An arginine on one helix of ketohydroxyglutarate aldolase from Ornithinimicrobium cerasi marks the site considered here, with acidic residues, another arginine and a nonpolar patch nearby. The binder is an antibody Fv, whose heavy chain (HC) and light chain (LC) are each numbered sequentially rather than by an antibody scheme. All structures and binding outcomes here are computed, and none has been measured.

Target sequence: MTSRRVTVTVDDGHVDAVLDVAAELARRGMTVESVLQALGIVTGTADHPEELRDVPGVLSVDAEQDVRLAPPGADVQAAEVSPDG

Starting design: VH: DVQLQESGPSLVKPSQTLSLTCSVTGDPDSGEPWSWIRKFPGNRLEYMGFVFSDGSTNYNPSLKSRISITRDTSKNQYYLDLNSVTTEDTATYYCANAPGYYWGQGTLVTVSA VL: DIVLTQSPATLSVTPGNSVSLSCRASQSVLLLLHWYQQKSHESPRLLIKYASRSLSGIPSRFSGSGSGTDFTLSINSVETEDFGMYFCQQERTPPVTFGGGTKLEIK

The predicted pose of the binder on its target:
């Protein structure tokens, strides 16, 4: 499955233009499901969430995480430590 | 003021590649994507695709591997290549930003043997 | 693809009267819908963005309303310069699509 749920946060400088950011996200391939204008949040799905981070006005892109990989505080060392050293 | 002007051939033979240039003058907003749109006989509009400031693109799936949109930022020019054209590609071609605050004048391209 | 159905296809009006143009989407486009005008021998002009947001330089007689699947462009007291084609456009779901248009013509 290549499509992932994403939450996009609009930076403070663009909060008045959340619909403009939502439209740009859609042009980049996001299927927009909601626009929470007062909160500066756009939600939906995308095949390539990493491509959304460069959209002007985007503060962050939070894609559906795979919590199977790293529970909070559990084995950060296994993900972070290089095998060679 | 931002101004857009399409240029290229007005007649293309079937199976050839249609190539158009959009020249932009004025002070365009950096980061806005630029697009190609065409209007068929009978007033049907079709959005062909975008090119973004980083050079990436998003194309209408109906055009799939036939379309290429590119940009030359040093010249403020945007290009459309549409491969393997047929008579069904006869249309007026526009370049525009998104959303379409600025449009070119449009150029009629006829595909005919 | 999201299909935008505009009605009526042709609308004949005497200058001074008010009209409403309809755009219906096959599925919700939220507020990500725009209206364009295209007069004969001219390029399209953006009239209304995001269903109802006015733009600088567009006469106040143009207004938009709606959300989701049903949208309306209203022209209060049509003037002779308003005759031409009107298109709606959605950009919620790729690919971007346009409606088939409404021709506004003099009665």
């Amino acid at each position: 499955m290549t499509s992932r749920r994403v939450t996009v946060t609009v930076d403070d400088g663009h909060v008045d233009a959340v619909l403009d950011v939502a439209a740009e996200l859609a042009r980049r391939g996001m299927t927009v499901e909601s626009v929470l204008q007062a909160l500066g949040i756009v939600t939906g799905t995308a095949d390539h969430p990493e491509e959304l981070r460069d959209v002007p006005g985007v503060l962050s892109v939070d894609a559906e995480q795979d919590v199977r990989l790293a529970p909070p505080g559990a084995d950060v060392q296994a993900a972070e430590v290089s095998p060679d050293g | 003021d931002v101004q857009l002007q399409e240029s290229g051939p007005s007649l293309v033979k079937p199976s050839q590649t249609l190539s158009l240039t959009c020249s932009v003058t004025g002070d365009p907003d950096s980061g806005e994507p630029w697009s190609w749109i065409r209007k068929f006989p009978g007033n049907r509009l079709e959005y062909m695709g975008f090119v973004f400031s980083d050079g990436s693109t998003n194309y209408n799936p109906s055009l799939k591997s036939r379309i290429s949109i590119t940009r030359d930022t040093s010249k403020n020019q945007y290009y459309l290549d549409l491969n393997s054209v047929t008579t069904e590609d006869t249309a007026t071609y526009y370049c525009a930003n998104a959303p379409g605050y600025y449009w070119g004048q449009g150029t009629l391209v006829t595909v005919s043997a | 693809d999201i299909v935008l159905t505009q009605s009526p296809a042709t609308l004949s009006v005497t200058p001074g009267n008010s009209v409403s143009l309809s755009c219906r989407a096959s599925q919700s486009v939220l507020l990500l819908l725009h209206w364009y005008q295209q007069k004969s021998h001219e390029s399209p002009r953006l009239l209304i963005k995001y269903a109802s947001r006015s733009l600088s330089g567009i006469p106040s007689r143009f207004s938009g309303s709606g959300s989701g699947t049903d949208f309306t462009l209203s022209i209060n007291s049509v003037e002779t310069e308003d005759f031409g084609m009107y298109f709606c456009q959605q950009e919620r779901t790729p690919p971007v699509t346009f409606g088939g248009g409404t021709k506004l013509e003099i009665k």

That arginine is target Arg27. At the start, HC Phe50, Phe52 and Ala98 lie against it, and LC Glu91 pairs with its charge. Each candidate is made from, and compared with, the best design so far.

The first swap is LC Leu32→Tyr, in CDR-L1, where the leucine rests on target Val32. Predicted affinity falls sharply. No reliable binding arrangement emerges, perhaps because the tyrosine ring is too bulky for this spot.

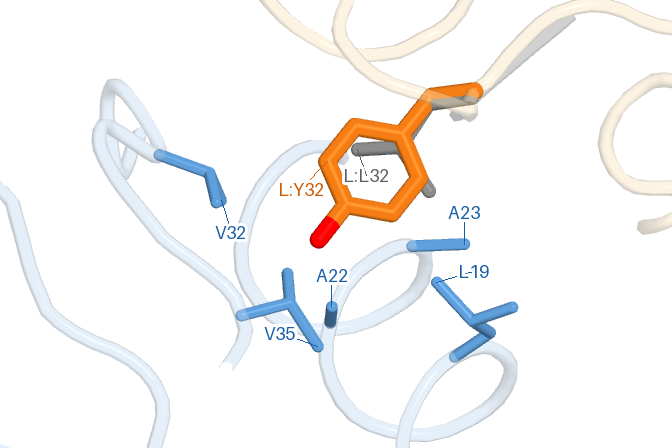
LC Leu32→Tyr is overlaid on the earlier pose near target Leu19, Ala23 and Val32, with the old side chain gray, the new one orange and target residues blue. Only one of the repeated predictions is pictured each time, with dashes for its possible hydrogen bonds; the text counts only contacts that most of the models share.

HC Phe52→Val/LC Leu30→Ile changes a CDR-H2 ring lying against target Arg27 and Arg28, and a CDR-L1 leucine touching target Val32 and Glu33. The pair is predicted to be very damaging, and the complex becomes uncertain. Valine probably covers the arginines less well, but either swap could be responsible.

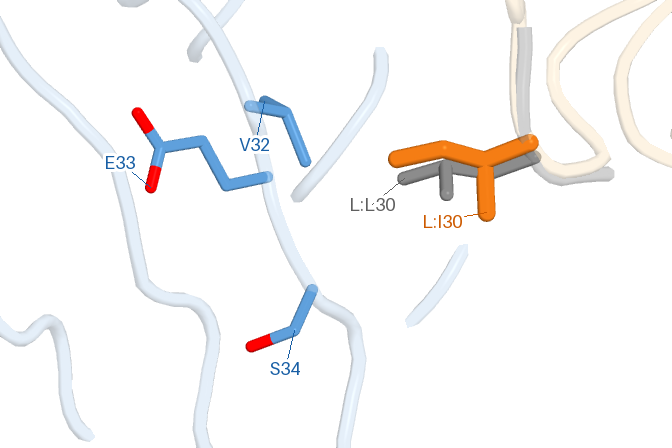
LC Leu30→Ile is shown with target Val32, Glu33 and Ser34.

In CDR-L3, LC Glu91→Met replaces an acid that touches target Ala23 and forms a salt bridge with Arg27. This candidate scores far below the starting design, with no dependable pose. Methionine is similar in length but neutral, which suggests that the charge matters.

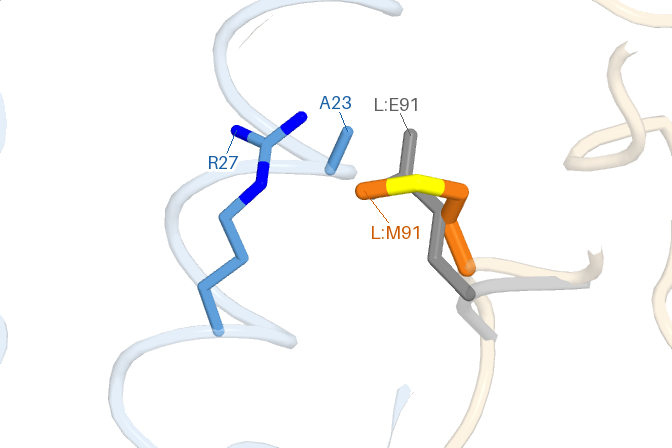
LC Glu91→Met appears beside target Ala23 and Arg27.

HC Phe50→Met/LC Tyr50→Arg removes a ring from each chain's CDR2. The phenylalanine lies on target Arg27, while the tyrosine covers target Leu19, Asp20 and Ala23, hydrogen bonding to Asp20 and the Leu19 backbone. Predicted affinity decreases steeply. The binder cannot be placed with confidence, and the effects of the two swaps cannot be separated.

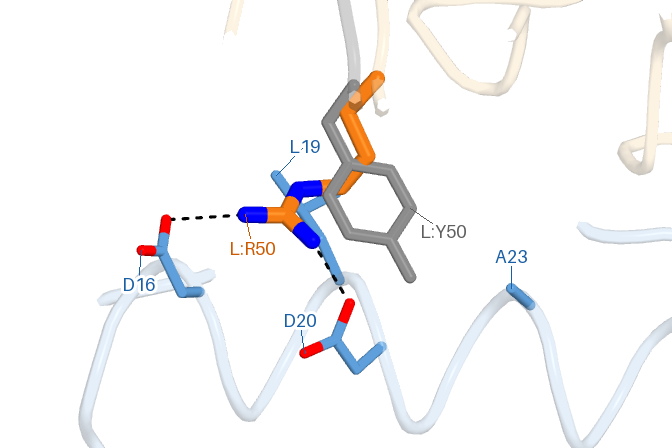
LC Tyr50→Arg is drawn with target Asp16, Leu19, Asp20 and Ala23.

Next is HC Pro33→His/LC Arg53→Lys. The CDR-H1 proline sits against target Glu24, and the CDR-L2 arginine grazes target Leu19. The combination is predicted to be harmful. Histidine adds a hydrogen bond to Glu24, the lysine only brushes target Asp16, and HC Ser56 loses its hydrogen bond to target Arg28. These small shifts do not clearly explain the result.

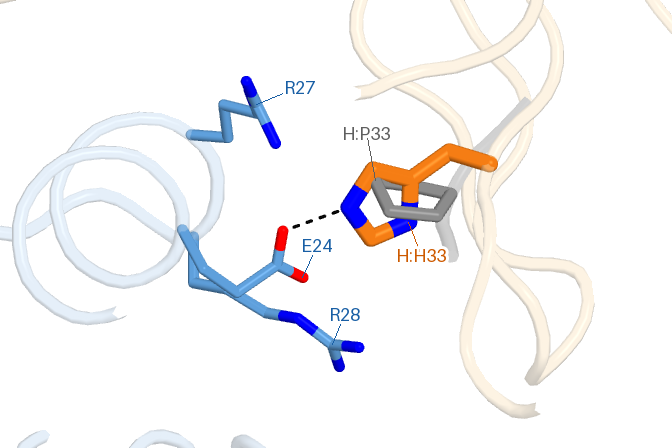
HC Pro33→His is shown near target Glu24, Arg27 and Arg28.

HC Pro99→Arg/LC Val96→Glu alters both CDR3 loops, at a proline that hardly reaches target Arg27 and a valine with no lasting target contact. Predicted affinity rises, making this the best design so far. HC Arg99 forms a salt bridge with target Glu24, LC Glu96 forms one with Arg27, and the unchanged LC Arg53 now pairs with target Asp20. Matching charges probably help, though this candidate cannot divide the credit.

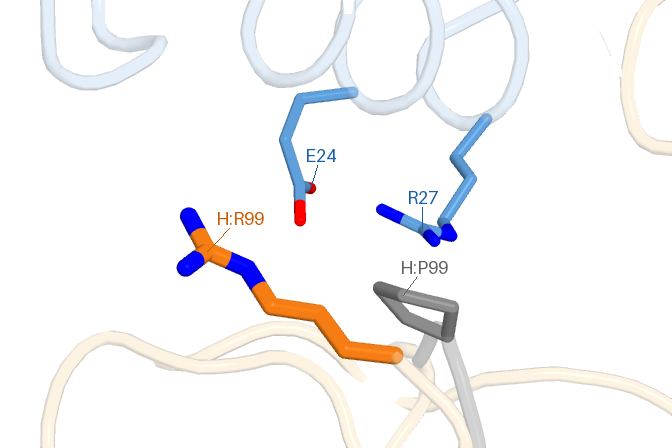
HC Pro99→Arg appears with target Glu24 and Arg27.

LC Tyr50→Asn changes the CDR-L2 ring that covers target Leu19, Asp20 and Ala23 and hydrogen bonds to Asp20. The swap is predicted to be advantageous and is carried forward. Asparagine keeps the Leu19 contact and the Asp20 bond, while LC Leu32 gains contact with Leu19 and LC Pro94 with target Ala26. A smaller polar side chain may let the neighboring loops settle against the helix.

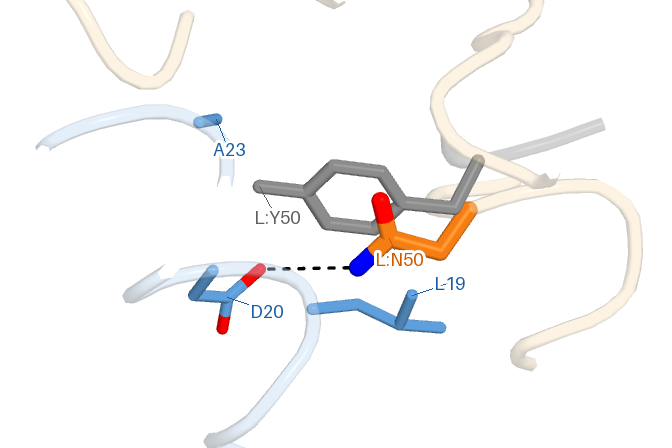
LC Tyr50→Asn is drawn beside target Leu19, Asp20 and Ala23.

LC Lys49→Arg involves a framework lysine that only skims target Asp20. Predicted affinity is essentially unchanged, and the lysine stays. The arginine makes a salt bridge with Asp20, and HC Arg99 gains contact there too, but the new side chain also lies near target Arg27. Attraction and repulsion may cancel.

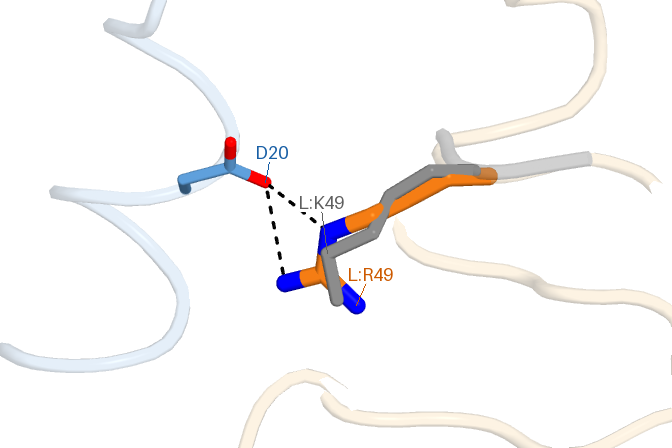
LC Lys49→Arg is shown with target Asp20.

In HC Arg99→Glu/LC Leu31→His, the outgoing arginine pairs with target Glu24 while lying near the like charge of Arg27, and the CDR-L1 leucine rests on target Leu19. The candidate scores far below the best design so far and yields no trustworthy pose. Glutamate could be repelled by Glu24, and histidine may suit Leu19 poorly. Either could account for the drop.

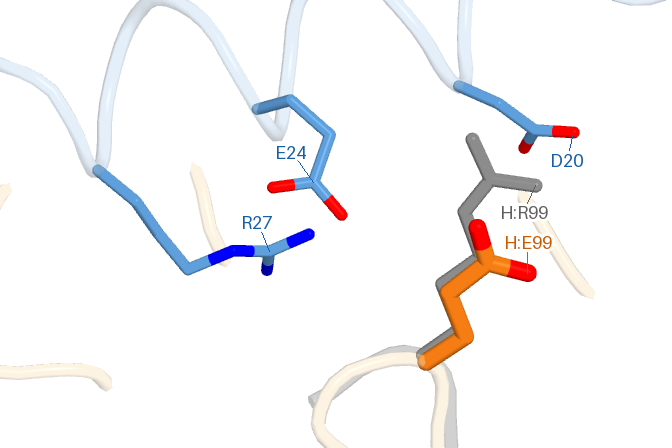
HC Arg99→Glu is overlaid on the earlier pose near target Asp20, Glu24 and Arg27.

LC Leu32→Asn returns to the CDR-L1 leucine that now lies against target Leu19. It is predicted to be severely harmful, leaving the binding arrangement unresolved. Asparagine is close to leucine in size but polar. Taken with the tyrosine result, this suggests that the position needs both moderate size and a nonpolar surface.

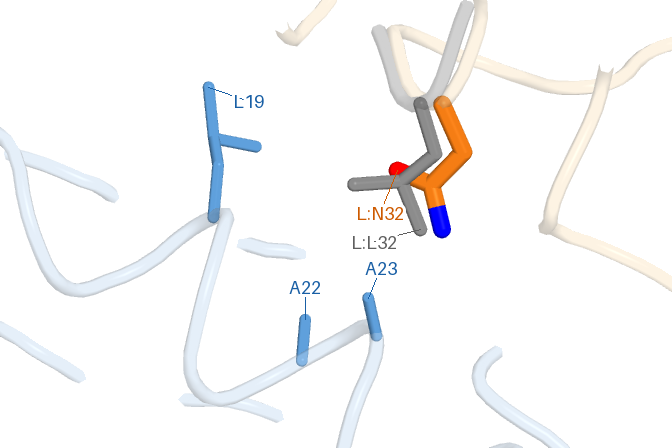
LC Leu32→Asn is laid onto the earlier pose beside target Leu19, Ala22 and Ala23.

LC Glu96→Thr replaces the CDR-L3 acid introduced earlier, which pairs with target Arg27. Predicted affinity decreases greatly. Threonine makes no stable target contact, and like charges draw close, with LC Lys49 near Arg27 and HC Asp54 near the target's own Asp54. LC Arg92 gains packing on target Val32, evidently too little to compensate. Because this swap stands alone, it supports an important role for the Glu96 salt bridge.

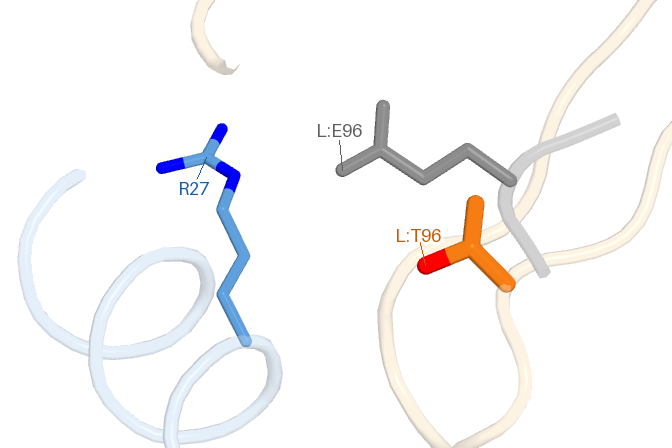
LC Glu96→Thr appears with target Arg27.

In CDR-H2, HC Ser56→Asn changes a serine that hydrogen bonds to target Arg28. The swap is predicted to be tolerated, without a gain, so serine is retained. Asparagine has no persistent target contact, implying that the bond contributes little, perhaps because HC Asp54 already pairs with Arg28.

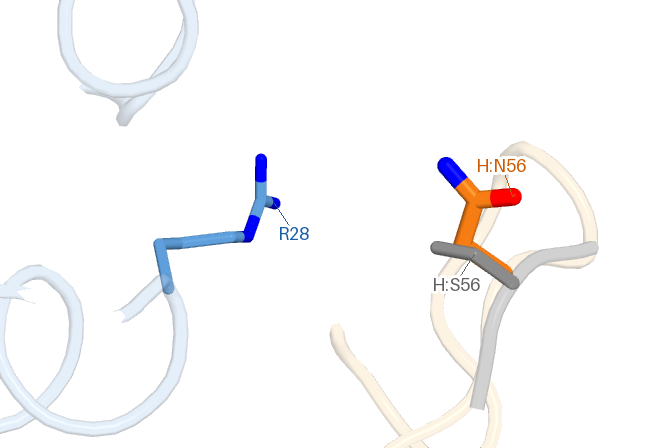
HC Ser56→Asn is drawn near target Arg28.

HC Phe50→Tyr/HC Arg99→Tyr alters the ring lying on target Arg27 and the arginine that pairs with target Glu24 close to Arg27. Predicted affinity falls. Both tyrosines rest against Arg27, but the Glu24 salt bridge is gone. That loss is a plausible cause, although the added hydroxyl at HC position 50 may also cost something.

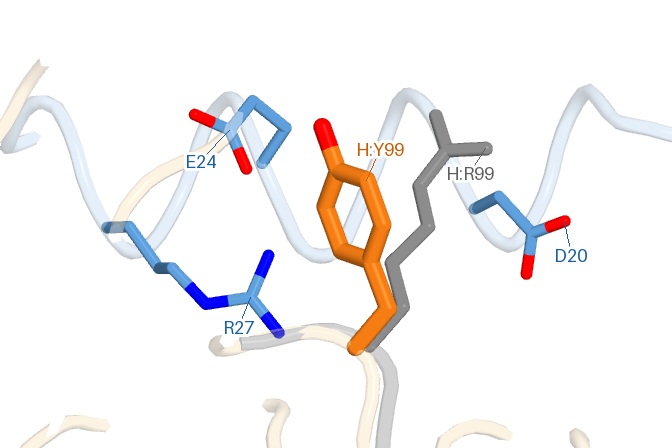
HC Arg99→Tyr is shown with target Asp20, Glu24 and Arg27.

LC Leu30→Tyr/LC Leu31→His replaces adjacent CDR-L1 leucines that touch target Val32 and Leu19, respectively. Together they are predicted to be highly damaging, and no convincing pose remains. Larger, more polar rings may fit this nonpolar patch badly. Histidine has now appeared in two steep declines, but never alone.

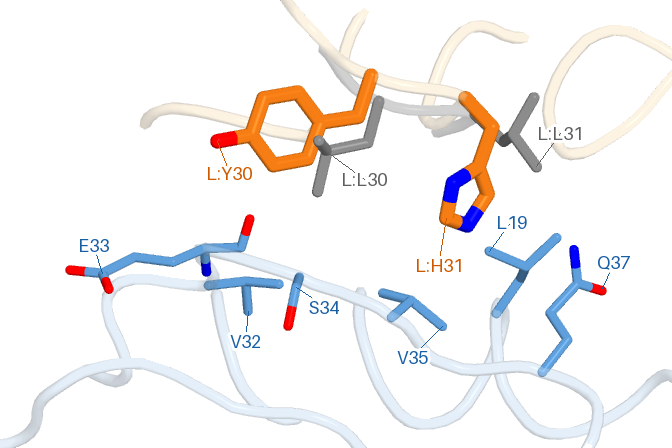
LC Leu30→Tyr and LC Leu31→His are overlaid on the earlier pose near target Leu19, Val32, Glu33 and Ser34.

LC Arg92→Met changes a CDR-L3 residue that hydrogen bonds to the backbone of target Val32, in a strand. This candidate scores below the best design so far. Methionine lies against Val32, and LC Leu30 picks up target Ser34, but the hydrogen bond disappears. Nonpolar contact seems a poor substitute for satisfying that backbone.

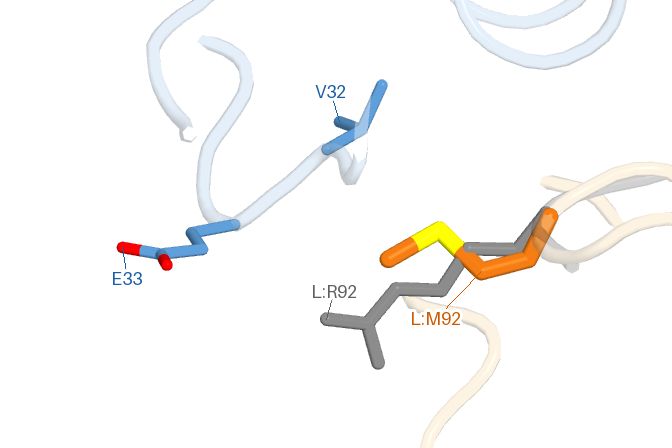
LC Arg92→Met appears beside target Val32 and Glu33.

HC Glu32→Leu/LC Pro94→Ile replaces a CDR-H1 acid near the like charge of target Glu24 and a CDR-L3 proline resting on target Ala26. Predicted affinity decreases. The leucine finds no steady partner, the isoleucine touches target Arg27 rather than Ala26, and HC Ala98 loses contact with Arg27. Disturbed packing around that arginine may outweigh any relief from repulsion, though neither swap is tested alone.

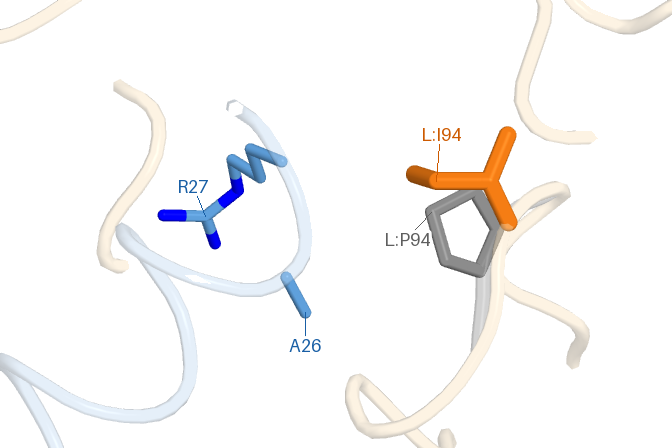
LC Pro94→Ile is drawn with target Ala26 and Arg27.

LC Glu91→Asp shortens the CDR-L3 acid that touches target Ala23 and pairs with Arg27. It is predicted to be helpful and is kept. Aspartate preserves both interactions, and LC Leu32 gains contact with target Ala22. Unlike methionine, it retains the charge, and its shorter reach may draw the light chain closer to the helix.

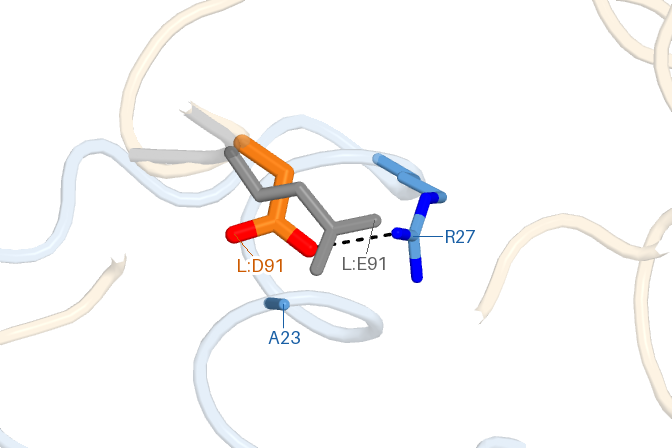
LC Glu91→Asp is shown beside target Ala23 and Arg27.

The best design overall carries HC Pro99→Arg/LC Tyr50→Asn/LC Glu91→Asp/LC Val96→Glu. Its predicted affinity is far above that of the starting design, and its interface is modelled with confidence.

Final design: VH: DVQLQESGPSLVKPSQTLSLTCSVTGDPDSGEPWSWIRKFPGNRLEYMGFVFSDGSTNYNPSLKSRISITRDTSKNQYYLDLNSVTTEDTATYYCANARGYYWGQGTLVTVSA VL: DIVLTQSPATLSVTPGNSVSLSCRASQSVLLLLHWYQQKSHESPRLLIKNASRSLSGIPSRFSGSGSGTDFTLSINSVETEDFGMYFCQQDRTPPETFGGGTKLEIK

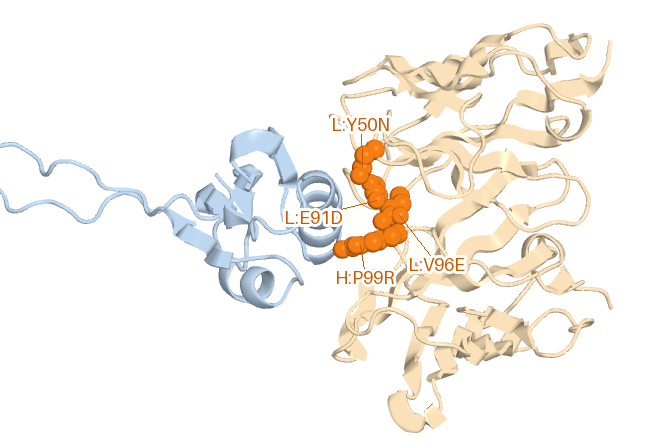
The whole final complex shows the target in pale blue, the binder in pale orange and the side chains that differ from the start as orange spheres.

The predictions favor a binder built around target Arg27, with acids at LC positions 91 and 96, preferably aspartate at 91. HC Phe50, Phe52 and Ala98 pack around this arginine, HC Asn58 bonds to its backbone, and HC Asp54 pairs with target Arg28. Opposite the target's acids, the favored design places HC Arg99 at Glu24 and LC Arg53 at Asp16 and Asp20, though neither arginine is tested alone.

Over target Leu19, Ala22 and Ala23, the predictions favor leucine at LC position 32, with LC Leu31 alongside and a small hydrogen-bonding asparagine at LC position 50. They also favor keeping the bond from LC Arg92 to the target Val32 backbone. They count against neutralizing either acid that pairs with Arg27 and against bulky or polar replacements among the CDR-L1 leucines, while an extra salt bridge from LC position 49 brings no predicted gain.